# Designing a minibinder against RecU

The target is the Holliday junction resolvase RecU from Halobacteroidaceae.

Target sequence: MGYNINYANRGQNLENMIETSNQQYSFQQRALIQKIPTPVKVLNINSRTGKITNGFYKKKSTVDYIGVYNGVSIAFDAKETSIKTRFDLSNVKQHQHKYLKQWNDNGGIGFLIIYFNKLDELYYLPFQLLDDYWQGMLQGGRKSIPYQEIAQKEFLIGSKGLVLVDYLSIVDKIIADKDNYNS

Starting binder sequence: MGPLSDQEKRFLAYIGELHLENLEFLINAYNSAKEGGDEELAEVVRQEIIQAIKDLTNFIIKAIQLDKARQ

A model of the two together, with the target as the first chain:
């Protein structure tokens, strides 16, 4: 039995843990990762016409977190599930998948952070793994990623020093692999 | 790590543009709420404007600090 990361007992939600970690990366002069504002809020809908009558409409075209680190750009969303056995693709909106694909195709590093809240586990989901299942779904295949595909040793996010959710340690390995491959 | 690349600088500028776009949107939403007489909505949006200004300022300071650290 190994040691568990005890995120549930820290009294913070996933968003706060990521933003605290991003602040530490900035304090350490390692990275600048920004939570991008959500420009669309729907405050009222006219019940007869379906038109939005009070609020603002600007569609979000990005993911929640975008930044720069060690010569690369990164983009990701954080997702949480109470399901222990799979991650449903319905948790990912089409624009999020599209944005991460464009990010990845242009040399950036796109991913999801997935918190399995019943297991108290955080995982880095590489865009390519997301895209493999996404394309399979579009071809009539399953609409979820099995837990065992996500719960790999190399994707497990832990804490490091003052960084509670240390996803950049995984990004470091990806950068190192790219440098070796491209040399 | 070496100096910020031109690509990294362009991405930082892009992030700054996203912050500015959000601030412009909020200012327009505030004006619309005031014109419509919805003072409760206007106050909510006003607080969001204050936070957006703080977020943009903090981003700029951190970007300058990162640029200096990468020198």
């Amino acid at each position: 039995m190994g040691y568990n990361i005890n995120y549930a007992n820290r009294g913070q939600n996933l968003e706060n843990m990521i933003e605290t970690s991003n602040q530490q990366y900035s304090f350490q002069q390692r990275a600048l990762i920004q939570k991008i504002p959500t420009p669309v809020k729907v405050l009222n809908i006219n019940s007869r016409t379906g038109k939005i009558t009070n609020g603002f409409y600007k569609k979000k075209s990005t993911v929640d977190y975008i930044g720069v680190y060690n010569g690369v750009s990164i983009a990701f969303d954080a997702k949480e599930t109470s399901i222990k056995t799979r991650f449903d693709l319905s948790n990912v909106k089409q624009h999020q998948h599209k944005y991460l694909k464009q990010w990845n195709d242009n040399g950036g590093i796109g991913f999801l952070i997935i918190y399995f809240n019943k297991l108290d586990e955080l995982y880095y989901l590489p865009f390519q793994l997301l895209d493999d299942y996404w394309q399979g779904m579009l071809q009539g295949g399953r609409k979820s990623i099995p837990y065992q595909e996500i719960a790999q040793k190399e994707f497990l996010i832990g804490s490091k020093g003052l960084v509670l959710v240390d996803y950049l340690s995984i990004v470091d390995k990806i950068i190192a692999d790219k440098d070796n491959y491209n040399s | 790590m070496g100096p910020l690349s031109d690509q990294e600088k362009r991405f930082l500028a892009y992030i700054g543009e996203l912050h500015l776009e959000n601030l412009e949107f909020l200012i327009n939403a505030y004006n619309s709420a005031k014109e419509g007489g919805d003072e409760e909505l206007a106050e909510v949006v006003r607080q969001e404007i204050i936070q957006a200004i703080k977020d943009l300022t903090n981003f700029i300071i951190k970007a300058i600090q990162l640029d200096k650290a990468r020198q």

Every structure described here, and every gain, loss or tie, is a computational estimate rather than a measurement.

## The first helix and the target's strands and loops

Do E8Y and H19T together weaken or strengthen the binder's predicted grip? The binder's E8 lies against target V68 and G71 and hydrogen-bonds to the G71 backbone, while its H19 hydrogen-bonds to target Q34 and touches P37.

They weaken it greatly, and the variant cannot be placed on the target with confidence. Lost hydrogen bonds may be responsible, but this round cannot separate the two substitutions. The starting design remains the current lead.

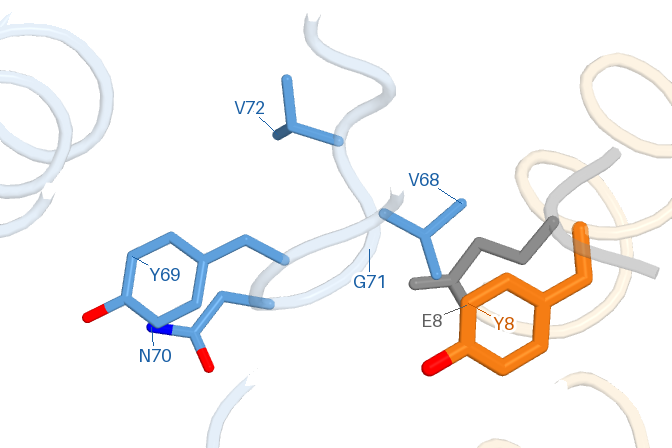
E8Y is shown with the old side chain in gray, the new one in orange, and target V68, Y69, N70, G71 and V72 in blue. Here and below, any dashes link polar atoms that lie close in one sampled model; only those that persist from model to model count as bonds in the text.

Would I15V with Q65E compromise the binder's hold? Its I15 rests on target Q34 and I66, and its Q65, on the second helix, only grazes target Q29.

Yes, the predicted hold suffers badly, and no reliable binding arrangement emerges. Valine is one carbon smaller than isoleucine and may leave a gap over target I66, though the new charge at binder position 65 could also contribute. Neither substitution is kept.

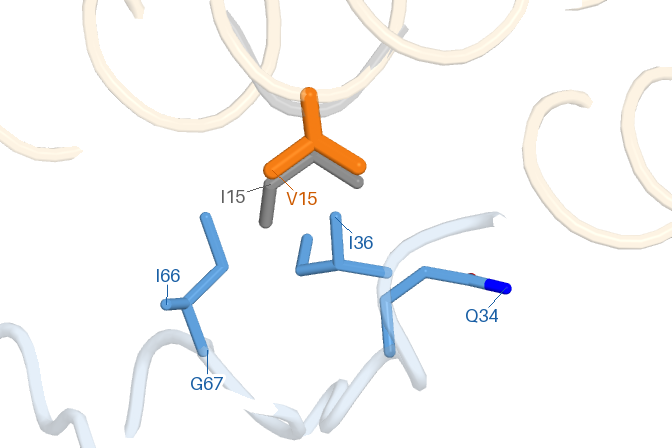
I15V appears beside target Q34, I36, I66 and G67.

Does E8M alone, replacing the glutamate that hydrogen-bonds to the backbone of target G71, make a better or a worse binder?

A worse one, by prediction, so E8 stays. Methionine still lies against target V68 and G71, but the hydrogen bond is gone. Filling the space is apparently not enough: exposed backbone NH groups in a loop suit a good acceptor such as a carboxylate.

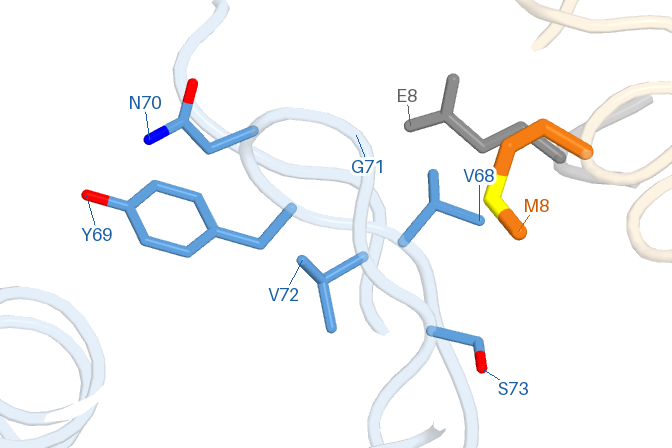
E8M is drawn with the target stretch from V68 to S73.

## The two ends of the interface, near target F56 and G71

The binder's V45, on the second helix, has no lasting contact with the target. Does V45M loosen or tighten the grip?

It tightens the modelled grip, and this variant becomes the current lead. M45 reaches target F56. A long, flexible side chain meeting an aromatic ring plausibly buries more nonpolar surface, although that need not be the only way to serve this position.

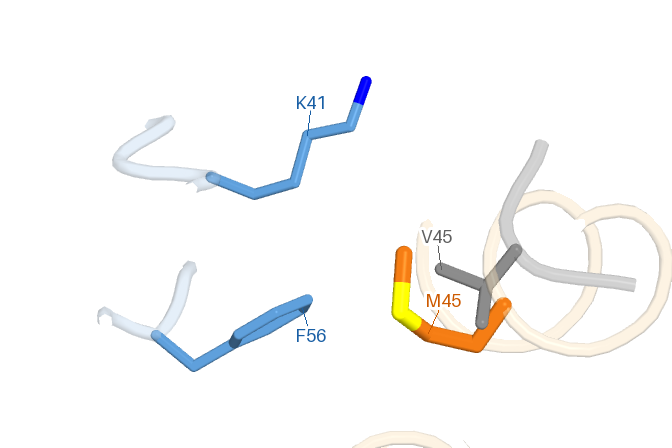
V45M is shown near target K41 and F56.

Is E8K likely to undermine the hold, given that the binder's E8 sits against target V68 and bonds to the G71 backbone?

Yes, the computed loss is large, with no dependable placement of the binder, and the substitution is dropped. Lysine reverses the charge and cannot accept a hydrogen bond. Taken with the methionine result and the pair containing tyrosine, this suggests that the target loop prefers glutamate's carboxylate.

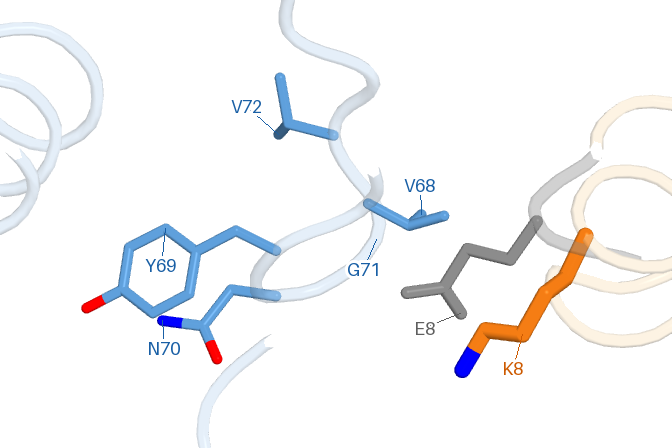
E8K appears alongside target V68 through V72.

Do L26M and M45R yield a better or a worse binder? The binder's L26 has no consistent target partner, while its M45 leans on target F56.

Neither: predicted binding stays comparable, and the current lead keeps L26 and M45. R45 makes no lasting contact, and M26 just brushes target V40. The contacts do not explain why leaving F56 costs nothing evident; either that contact is dispensable or the two changes offset each other.

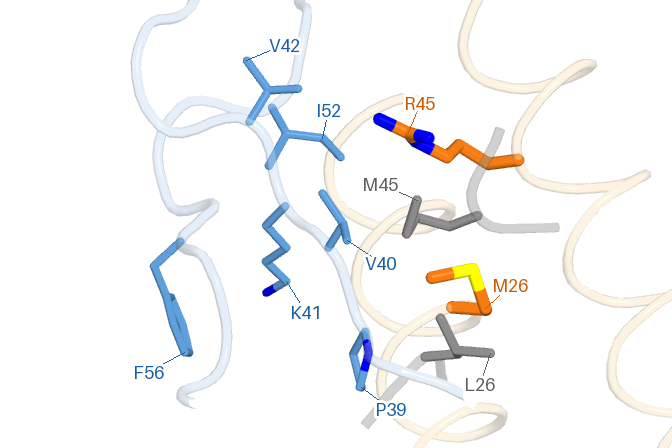
M45R and L26M are shown with target P39, V40, K41, V42, I52 and F56.

## The nonpolar surface around target L32 and I36

The binder's L12 nestles against target L32 and V68, and its L18 against target I36 and T62. Do L12R and L18F weaken or strengthen the grip?

They weaken the predicted grip sharply, leaving no trustworthy model of the complex, so both leucines stay. Arginine would bring a charge onto a nonpolar patch, and phenylalanine may be too bulky for its site. Either or both could account for the loss.

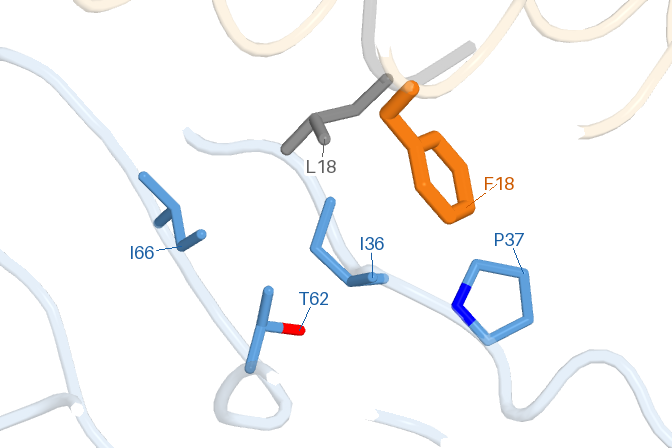
L18F is drawn among target I36, P37, T62 and I66.

Would K62V with R70A compromise the hold? The binder's K62 lies across target L32, and its R70 only skims target N70 and G71.

Yes, the expected hold is far poorer, and the pair is set aside. The binder's position becomes uncertain, and the modest contacts at stake hardly explain so large a drop. Valine branches close to the backbone and suits helices poorly, which is one possibility, but the missing arginine cannot be excluded.

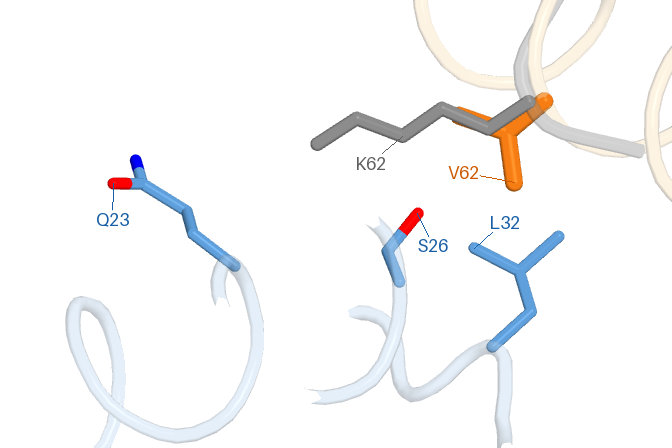
K62V is shown near target Q23, S26 and L32, with the variant superimposed on the earlier design's pose.

## The target loops around F56 and R30

Does F25T make a better or a worse binder, when the binder's F25 spreads its ring over target P39, F56, Y57 and K58?

Neither; the two are predicted to bind about equally, and the current lead retains F25. T25 keeps only a glancing contact with target K58. The contacts do not account for the tie, a reminder that a side chain can touch many neighbours without being essential.

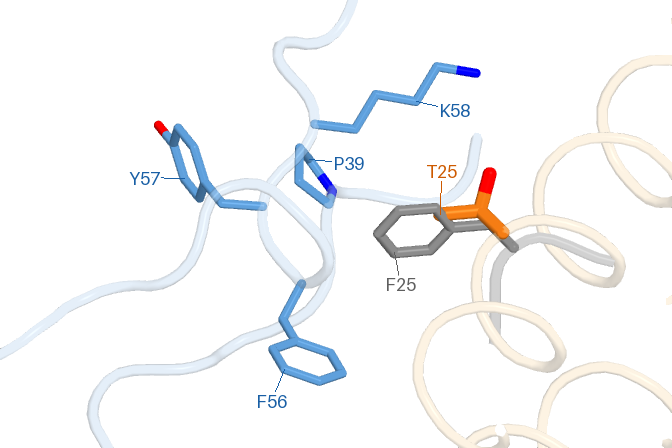
F25T appears with target P39, F56, Y57 and K58.

At the binder's N-terminus, M1 rests against target R30 and N70. Does M1K slacken or firm up the grip?

It slackens the computed grip, so M1 stays. K1 makes only faint contact with target Q29 and N70. Methionine can lie along the nonpolar stem of an arginine, whereas lysine's positive charge may be repelled by target R30.

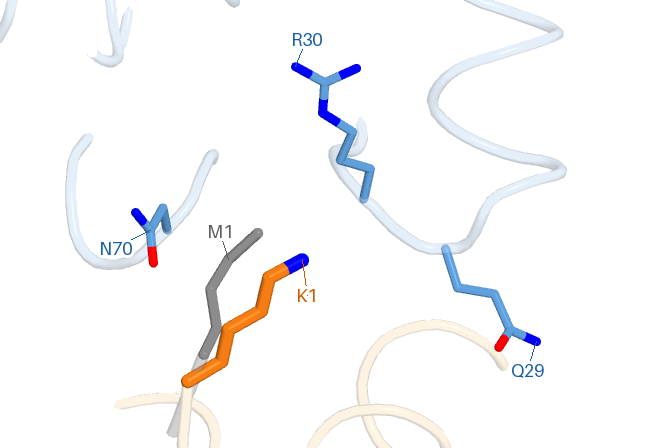
M1K is shown near target Q29, R30 and N70, with the old binder superimposed on the new pose.

## Around target Q34

Would F59M erode the hold? The binder's F59 reaches from the second helix to cover target L32 and Q34.

Yes, the hold is predicted to weaken, and F59 is kept. Methionine still meets target Q34 but loses L32. The broad, rigid ring probably spans the two residues in a way that a narrow chain cannot.

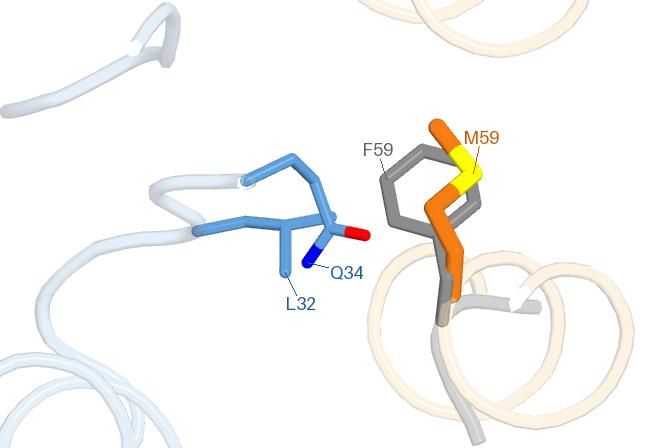
F59M is drawn beside target L32 and Q34.

In the current lead, the binder's H19 hydrogen-bonds to target Q34. Does H19L turn it into a better or a worse binder?

A better one, according to the prediction, and L19 joins M45 in the current lead. Leucine gives up the hydrogen bond and fits against target Q34 and P37. Nonpolar contact seems to matter more here than that bond, perhaps because partly burying histidine means stripping water from its polar ring.

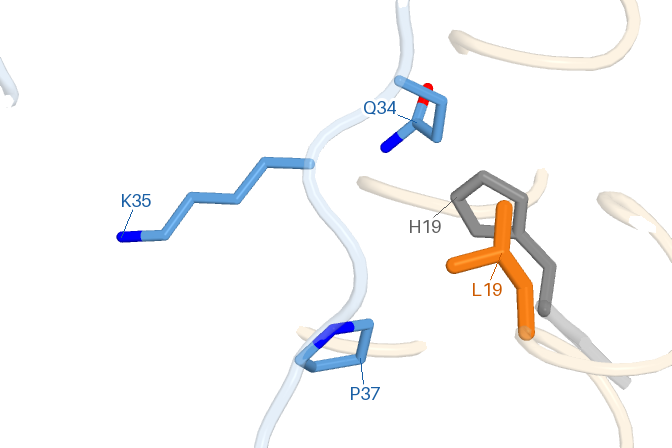
H19L appears next to target Q34, K35 and P37.

Do L18K and L19H together weaken or strengthen the grip? The binder's L18 touches target I36 and T62, and its L19 touches target Q34 and P37.

They weaken the modelled grip greatly, and both leucines remain. H19 regains its bond to target Q34 and still meets P37, but K18 leaves target I36 and T62 and merely grazes P37. The binder's Y14 also loses contact with target W103. Returning to histidine undoes the previous gain, and a charge beside nonpolar I36 probably adds to the cost.

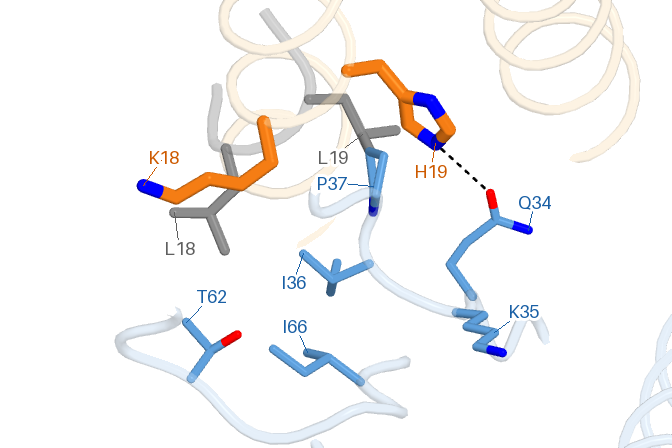
L19H and L18K are shown with target Q34, K35, I36, P37, T62 and I66.

## The flanks near target W103 and N54, and the strand between

Would F11A with M45A compromise the hold? The binder's F11 sits against target S73 and W103, while its M45, in the current lead, only brushes target V40.

No, the hold is predicted to tighten, and both alanines enter the current lead. A11 lightly touches target V68 and S73, and A45 lightly touches target F56. Elsewhere, the binder's S5 now meets target G71 and hydrogen-bonds to its backbone, and the binder's Q7 settles on target V72. Removing the bulky ring may let the start of the first helix draw closer, but neither substitution is tested alone, so the credit belongs to the pair.

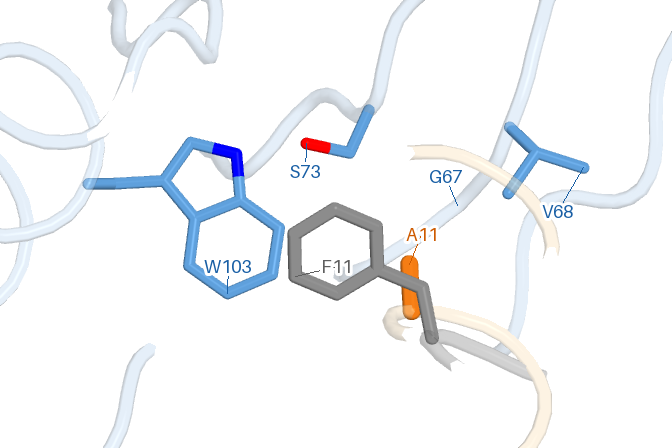
F11A is drawn with target G67, V68, S73 and W103.

The binder's L41 lies on target G55 and F56, and its K62 on target L32. Do L41T and K62G give a better or a worse binder?

Neither; computed binding is comparable, and the current lead is unchanged. T41 keeps leucine's partners and adds a hydrogen bond to target N54, while the binder's A45 closes onto target F56. G62 scarcely reaches target L32, and the binder's L12 and L66 lose target L32 and Q29, respectively. Gains in one region may balance losses in the other.

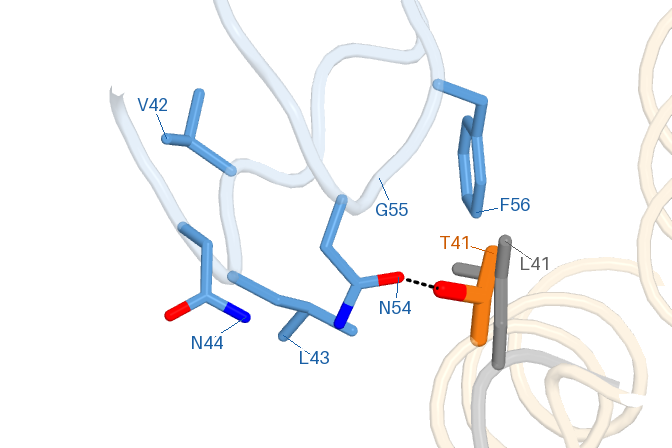
L41T appears near target V42, L43, N44, N54, G55 and F56.

Does L19Y, replacing the leucine that fits against target Q34 and P37, loosen or tighten the grip?

The predicted grip is essentially unchanged, so L19 stays. Tyrosine hydrogen-bonds to target Q34 and rests on P37, while the binder's L12 loses contact with target L32. Histidine also bonds to Q34 yet fares worse than leucine, so tyrosine may keep pace through its larger nonpolar surface.

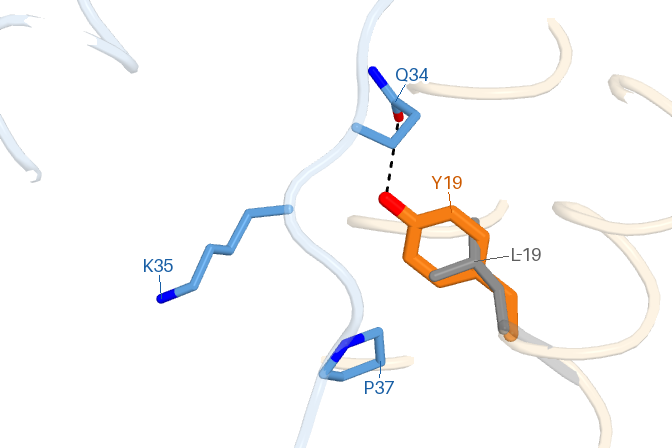
L19Y is shown beside target Q34, K35 and P37.

Would L41T harm the hold when paired with K62A? Again, the binder's L41 starts against target G55 and F56, and its K62 against target L32.

Probably not; the expected hold is about the same, and the pair is not carried forward. T41 again bonds to target N54 while touching G55 and F56, and the binder's A45 gains target F56. A62 preserves the contact with target L32, suggesting that lysine's charge and length are not required there.

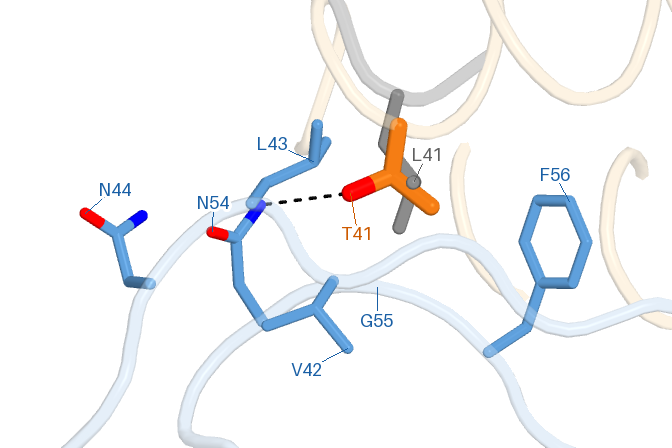
L41T is drawn with target V42 through N44 and N54 through F56.

## The interface as a whole

The best design overall carries F11A, H19L and V45A relative to the start, and is predicted to bind far better, with a confidently modelled interface.

Its sequence: MGPLSDQEKRALAYIGELLLENLEFLINAYNSAKEGGDEELAEVARQEIIQAIKDLTNFIIKAIQLDKARQ

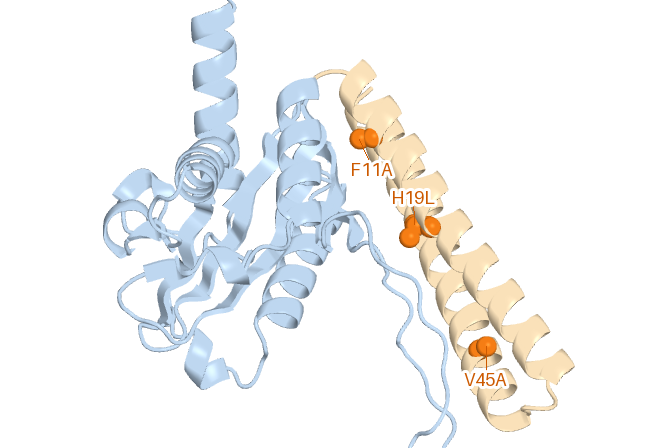
The whole final complex is shown with the target in pale blue, the binder in pale orange, and the side chains that differ from the start as orange spheres.

The predictions favor a polar anchor beside a largely nonpolar helical face. The anchor is the binder's E8, which in the best design hydrogen-bonds to the backbone of target Y69, N70 and G71, supported by the binder's S5 and Q7. Single substitutions also favor methionine over lysine at binder position 1, phenylalanine over methionine at 59, and leucine or tyrosine at 19. The binder's L12, I15 and L18 cover target L32, V68, I66 and I36 and appear best kept as medium-sized aliphatic residues, although that evidence comes from paired changes.

More bulk is not always favored. Alanines at binder positions 11 and 45 do well together, position 25 tolerates threonine, and threonine at 41 is tolerated alongside alanine or glycine at 62. The predictions argue against removing the carboxylate at position 8, against combining K62V with R70A, and against positive charge at positions 1 and 8, and probably at 12 and 18 as well.